# Side-chain choices in a minibinder against spermine/spermidine N-acetyltransferase

The target, a spermine/spermidine N-acetyltransferase from Lactobacillaceae: MYMKELSVSDVTELQKICVDTFYDAFATYNTAENMSLYLDRQYNLEKLISELKNKNTYFYFIFDDDHGAVGYLKLNTADAQSENTFKDALEIERIYIRHAFQNQGLGEILYNIAKTKATLLGKKQVWLGVWEYNQTAITFYQHYGFEFAGSRTVHLGDAPQIDLLMVKHL

The starting design, a minibinder of 67 residues: MKTEEEVEQEMVDFIEENGMPKYLVETLKKLLQGDKIPKEKNKDFPEENIEQVLHFYFEYQIAKYKQ

Predicted complex (target, then binder):
């Protein structure tokens, strides 16, 4: 098992894991139409290629020799961040592990990579948005010293949802 | 699969071969001890060296979780 930093040549594999992990997480809470609309808007190849070319966006795979990409990490800095509220910060936009590989410490490993990158880049803080009802993720980040720092409204198709903003000072 | 000692030696060899700044070596040693990381300025540290460090740190963590 190894970590791989992604380039544009990985875009098709990136799209697949993004779609698969998002579907696994949210399909039971949303209509098929809202799922399709969100996936087409957020995970189309043009958007992913643009993000892979952005010098302030970083993608990593966890790659298993037998199963391919089993998880991924998406990090944003500077003007690639989804919010500009947190100065000198690194955003953890995505930590995803395929269901079959969950509960094996891989989430902690990817978090440690994100925190280390923020430190090596000289960032003051790490932040993220998390769905207000994702108690498992909220508990995980609180364990690592993240604190609540506001909220935002996001849309999944027609429905507004609340993301909690969480921050850890380095 | 690599052992913790093999990953640590590879990190040391990488640092020596790439001429990494001394304060980054101390940061890497602190990472091996837990979540606390010293606050340091890294403005002049080449980004490609960061990615190689992250690669070795990932391998170290995998070795730490091996049965």
């Amino acid at each position: 098992m190894y970590m791989k930093e992604l380039s544009v040549s990985d875009v098709t594999e990136l799209q697949k894991i993004c779609v698969d992990t998002f579907y696994d997480a949210f399909a039971t809470y949303n209509t098929a139409e809202n799922m399709s609309l969100y996936l087409d808007r957020q995970y189309n190849l043009e958007k992913l290629i643009s993000e892979l070319k952005n010098k302030n966006t970083y993608f990593y795979f966890i790659f298993d020799d037998d199963h391919g990409a089993v998880g991924y990490l998406k990090l944003n800095t500077a003007d690639a961040q989804s919010e500009n509220t947190f100065k000198d910060a690194l955003e953890i936009e995505r930590i995803y592990i395929r269901h079959a590989f969950q509960n094996q410490g891989l989430g902690e490993i990817l978090y440690n990579i994100a925190k280390t990158k923020a430190t090596l880049l000289g960032k003051k803080q790490v932040w993220l948005g998390v769905w207000e009802y994702n108690q498992t993720a909220i508990t995980f980040y609180q364990h690592y010293g993240f604190e609540f720092a506001g909220s935002r409204t996001v849309h999944l198709g027609d429905a507004p949802q609340i993301d909690l903003l969480m921050v850890k000072h380095l | 699969m690599k052992t913790e000692e093999e990953v640590e030696q590879e990190m040391v060899d990488f640092i020596e071969e790439n001429g990494m700044p001394k304060y980054l070596v101390e940061t890497l040693k602190k990472l091996l001890q837990g979540d606390k990381i010293p606050k340091e300025k890294n403005k002049d540290f080449p980004e490609e060296n960061i990615e190689q460090v992250l690669h070795f740190y990932f391998e170290y963590q995998i070795a730490k979780y091996k049965q």

The site centres on a target helix running through I109, N112, I113, T116, K117 and L120, beside strands carrying M3, Y60 and I62. The binder lays its third helix along this surface, with further contacts from its second helix and the loop between them.

All structures and binding outcomes here come from computation, and only experiments could confirm them. Each variant is compared with the reference, the best design so far, which is initially the starting design.

## Q61Y

Binder Q61, in the third helix, rests against target I109 and N112 and hydrogen-bonds to N112. Predicted affinity after Q61Y is reduced.

Tyrosine keeps these contacts. Elsewhere, binder E4 and E8 gain salt bridges, binder L31 shifts from target T116 to L120, and binder K39 loses its hydrogen bond to the target backbone. The ring may nudge the binder into a poorer fit, but the local contacts do not explain the loss.

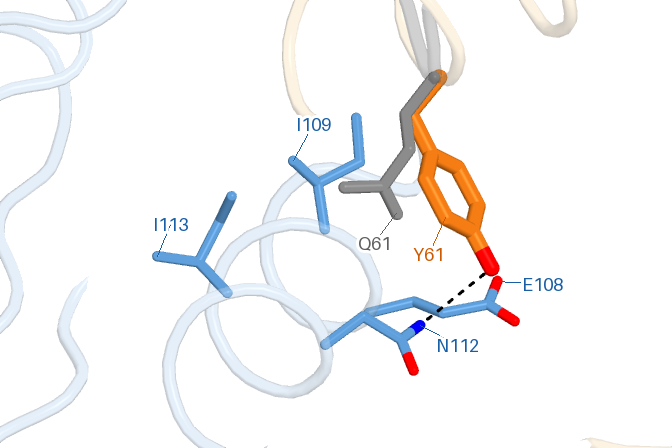
Q61Y beside target I109 and N112, with the old side chain gray, the new one orange and target residues blue. Throughout, dashed lines are the polar contacts of just the one model drawn; the discussion ignores those that don't recur across predictions.

## L54R

Binder L54 sits midway along the third helix, against target I113, T116 and K117. The L54R variant is predicted to bind far more weakly than the reference.

No reliable bound arrangement emerges. A long, positive side chain probably suits neither this largely nonpolar patch nor the nearby charge of target K117.

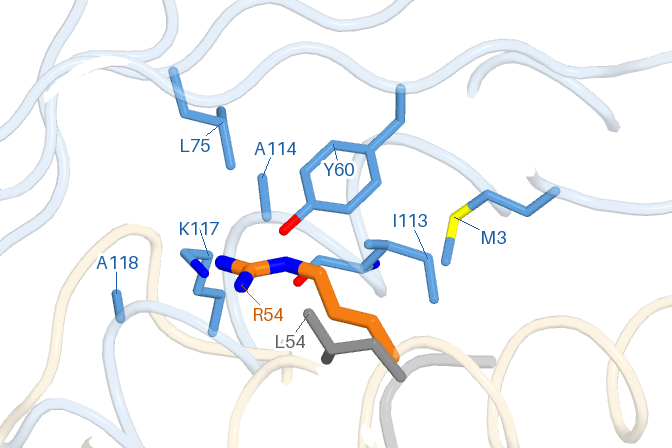
L54R overlaid on the reference pose, with target M3, Y60, I113 and K117.

## I50R

One turn earlier, binder I50 lies against target L120 and L121. Set against the reference, I50R is computed to be worse.

Arginine still touches target L120 and hydrogen-bonds to its backbone, but gives up L121. The new bond apparently does not repay the loss of nonpolar cover on the two leucines.

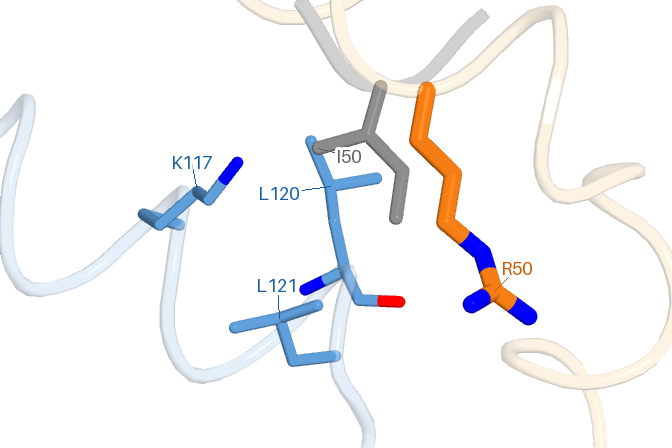
I50R with target K117, L120 and L121.

## E40D

Binder E40 lies in the loop and makes no lasting contact with the target. Modelled affinity after E40D is essentially unchanged.

Aspartate makes no lasting contact either. Shortening a side chain away from the interface, while keeping its charge, presumably changes little that the target can sense.

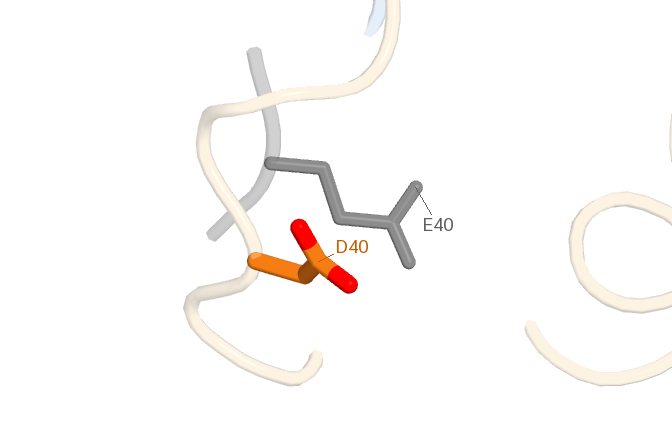
E40D, with no target residue near enough to draw.

## E47L

Binder E47, early in the third helix, touches target Y58 and hydrogen-bonds to it. The E47L variant has predicted binding on par with the reference.

Leucine leaves target Y58 and only grazes L120, which binder L31 now also contacts. The lost hydrogen bond seems to contribute little, or its loss is offset.

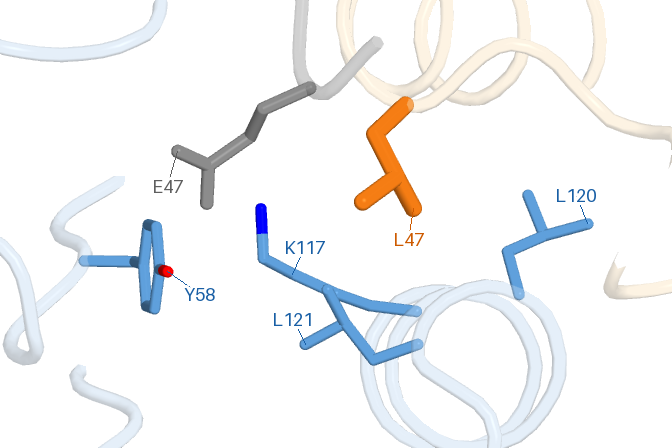
E47L with target Y58, K117, L120 and L121.

## L54A

This mutation trims binder L54, the partner of target I113, T116 and K117, to a methyl group. Compared with the reference, the prediction is far worse.

Again the binder cannot be placed with confidence. Alanine adds neither charge nor bulk, so the two substitutions together suggest that the leucine's own nonpolar packing anchors the helix.

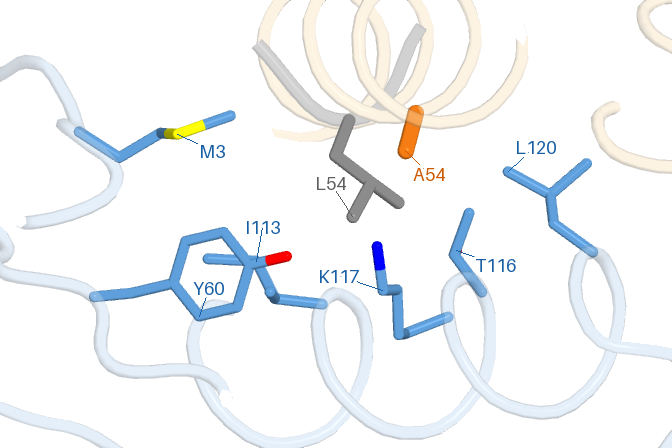
L54A with target I113, T116, K117 and L120.

## L24P

Binder L24, in the second helix, has no consistent target partner. Expected affinity after L24P is about the same.

Proline has no partner either. Binder Y57 gains a hydrogen bond to target N112, while binder V53 loses touch with target L120. Proline often disrupts helices, but this position appears to tolerate it.

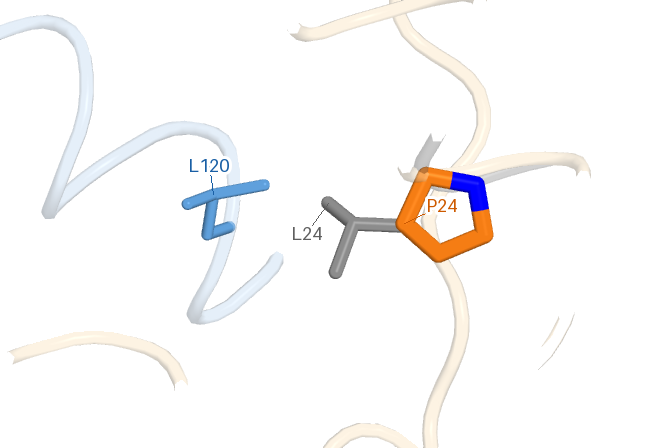
L24P with target L120.

## N42L

Binder N42, in the loop, hydrogen-bonds to the backbone of target T119. The N42L variant is predicted to bind far more strongly, and it becomes the reference.

Leucine gives up that bond and settles against target T119 and L120. Binder L31 also reaches target L120, and binder K39 moves its hydrogen bond from the backbone of target L170 to that of G122. Burying nonpolar surface here is probably worth more than a hydrogen bond that water could also supply.

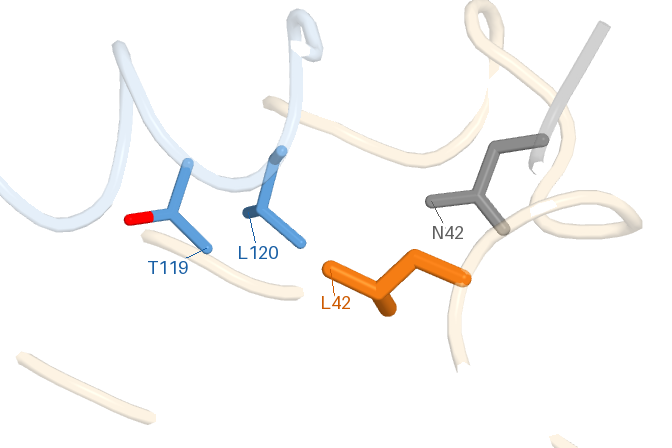
N42L with target T119 and L120, the earlier binder overlaid on the variant's pose.

## Y57Q

Binder Y57, in the third helix, lies across target N112, I113 and T116. Against the reference, Y57Q is computed to be better, and it is carried forward with N42L.

Glutamine keeps these neighbours and adds a hydrogen bond to target T116, while binder Q61 regains contact and a hydrogen bond with target N112. A slimmer amide likely matches this partly polar stretch better than an aromatic ring does.

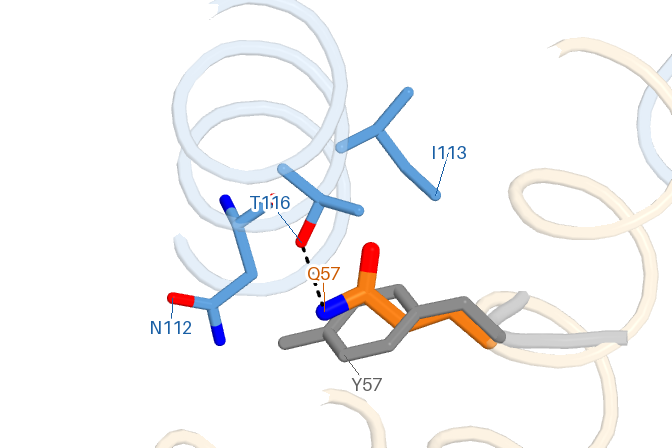
Y57Q with target N112, I113 and T116.

## K36D

In the current reference, binder loop residue K36 leans on target L170. Predicted affinity after K36D is improved, so the mutation joins the reference.

Aspartate forms salt bridges with target K115 and K168, although binder Q57 loses its packing against target T116. Reversing the charge plausibly turns an unfavorable approach to two lysines into an attraction.

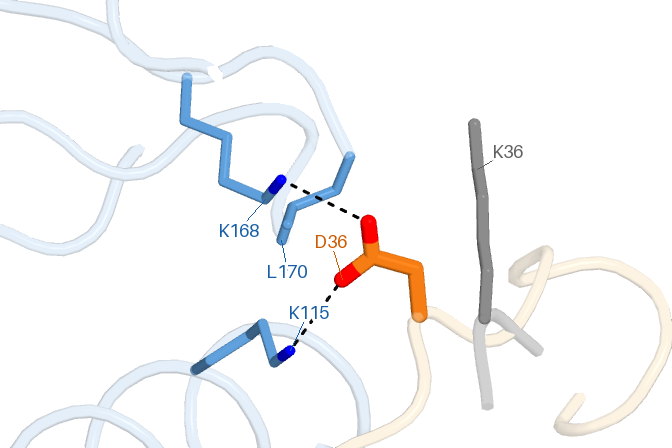
K36D with target K115, K168 and L170.

## D35E

Next along the loop, binder D35 only brushes target K115. The D35E variant has modelled binding level with the reference and is not kept.

Glutamate's contact is just as marginal. Its extra length yields no salt bridge, which may be why little changes.

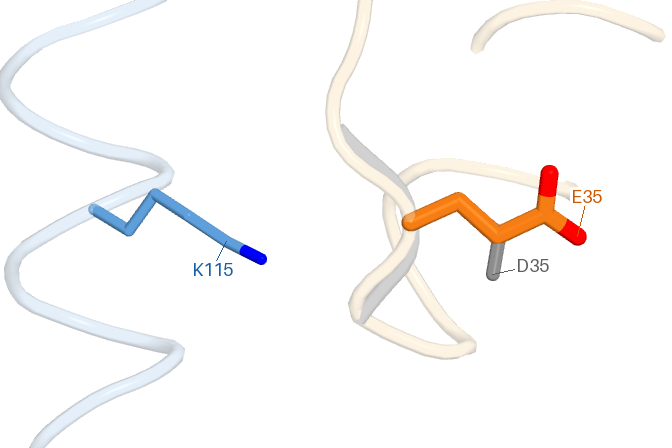
D35E with target K115.

## D36W

Binder D36 pairs with the charges of target K115 and K168. Relative to the reference, D36W is predicted to be worse, so aspartate stays.

Tryptophan loses both salt bridges and scarcely reaches target L170. Binder Q57 recovers its packing against target T116, apparently too little to compensate. With both lysine and tryptophan behind aspartate, negative charge is the likely advantage here.

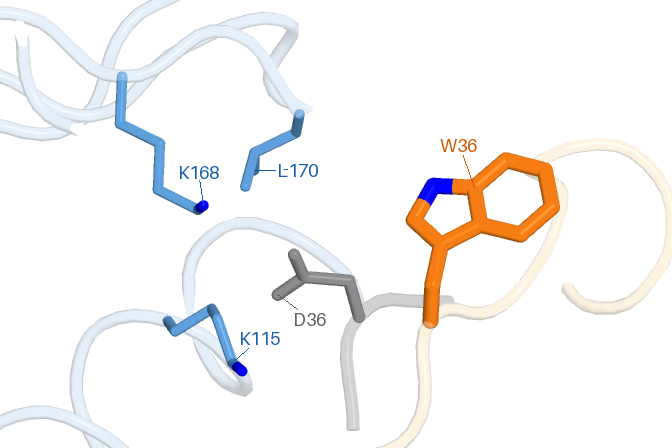
D36W with target K115, K168 and L170.

## K39L

Binder K39, in the loop, now makes only glancing contact with target K124. Computed affinity after K39L is about unchanged, and lysine is retained.

Leucine lies against target T119, G122 and K124. Added contacts need not mean added affinity, and this fairly polar edge may offer little nonpolar surface to bury.

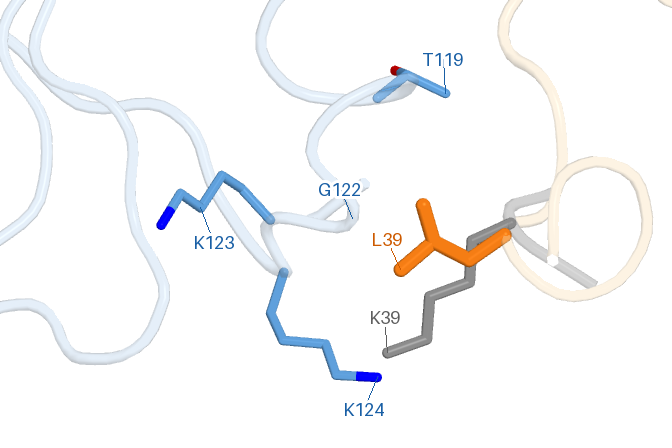
K39L with target T119, G122, K123 and K124.

## I50V

This mutation removes one carbon from binder I50, which touches target L120 and L121. The I50V variant is expected to bind about as well as the reference, which keeps isoleucine.

Valine holds on to target L120 and exchanges L121 for K117. Since valine and arginine both lose target L121, arginine's penalty more likely reflects its charge or size than that one contact.

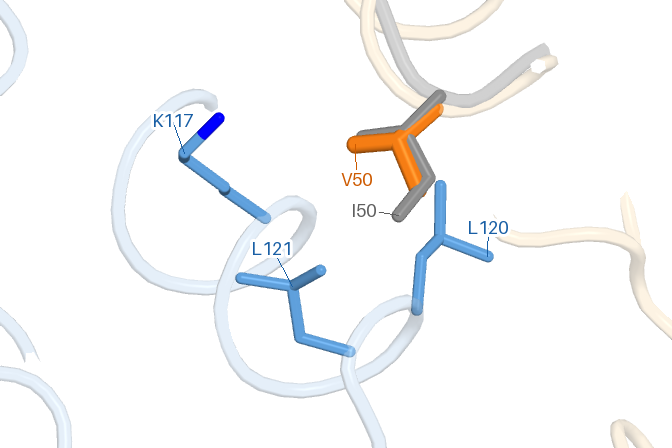
I50V with target K117, L120 and L121.

## D35N

This mutation neutralizes binder D35, at the fringe of target K115. Beside the reference, D35N is predicted to be roughly equivalent and is not adopted.

Asparagine keeps the faint contact, while binder L31 loses touch with target T116. The charge at this position seems dispensable.

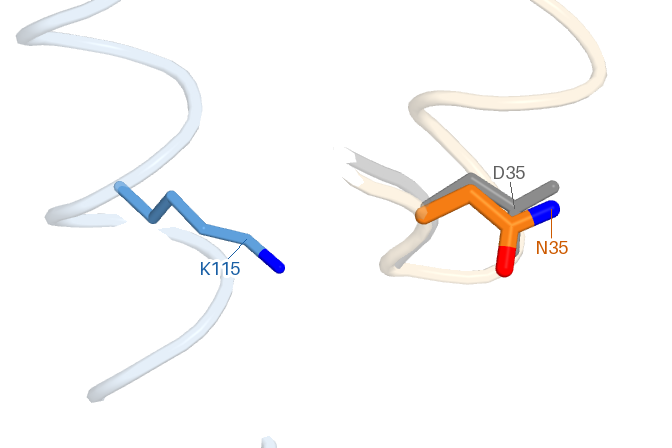
D35N with target K115.

## D35L

Here binder D35, with its slight contact to target K115, gives way to a nonpolar side chain. Predicted affinity after D35L is much the same, and the reference stands.

Leucine also only skims target K115. Acid, amide and hydrocarbon all fare alike, suggesting that this position contributes little to the interface.

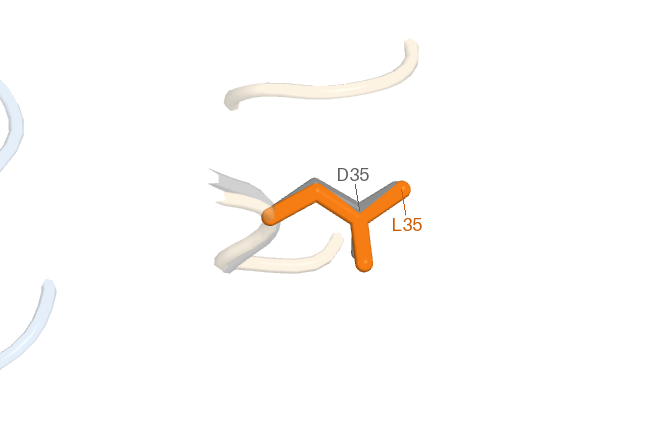
D35L, with no target residue close enough to show.

## The resulting design

The best design carries N42L, Y57Q and K36D: MKTEEEVEQEMVDFIEENGMPKYLVETLKKLLQGDDIPKEKLKDFPEENIEQVLHFQFEYQIAKYKQ

It is predicted to bind far better than the starting design, and its interface is modelled with confidence.

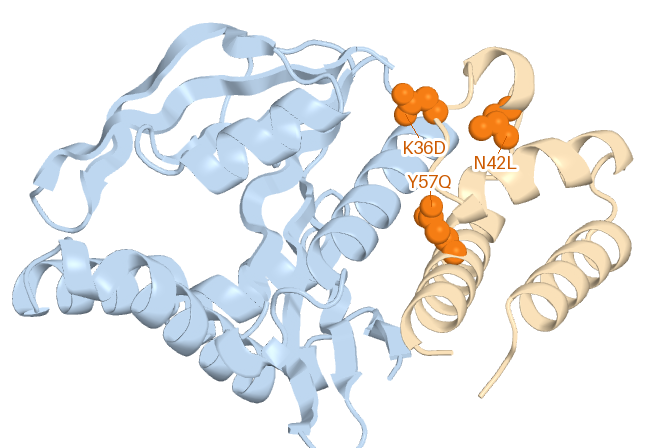
The whole final complex, with the target pale blue, the binder pale orange and side chains that differ from the start as orange spheres.

## What this target wants from a binder

The predictions favor a nonpolar core along the target helix. Binder L54 lies against target I113, T116 and K117, while binder L42 and an isoleucine or valine at position 50 gather around target L120. Binder F58 contacts target M1, Y2, M3, I62 and I109, though no variant tests its importance.

Around that core, they favor matched polar groups: glutamines at binder positions 57 and 61, hydrogen-bonding to target T116 and N112 respectively, and aspartate at binder position 36, facing target K115 and K168. Binder positions 24, 35, 39, 40 and 47 tolerate the substitutions tried.

On the binder, the predictions argue against alanine or arginine at 54, arginine at 50, asparagine at 42, tyrosine at 57 or 61, and lysine or tryptophan at 36.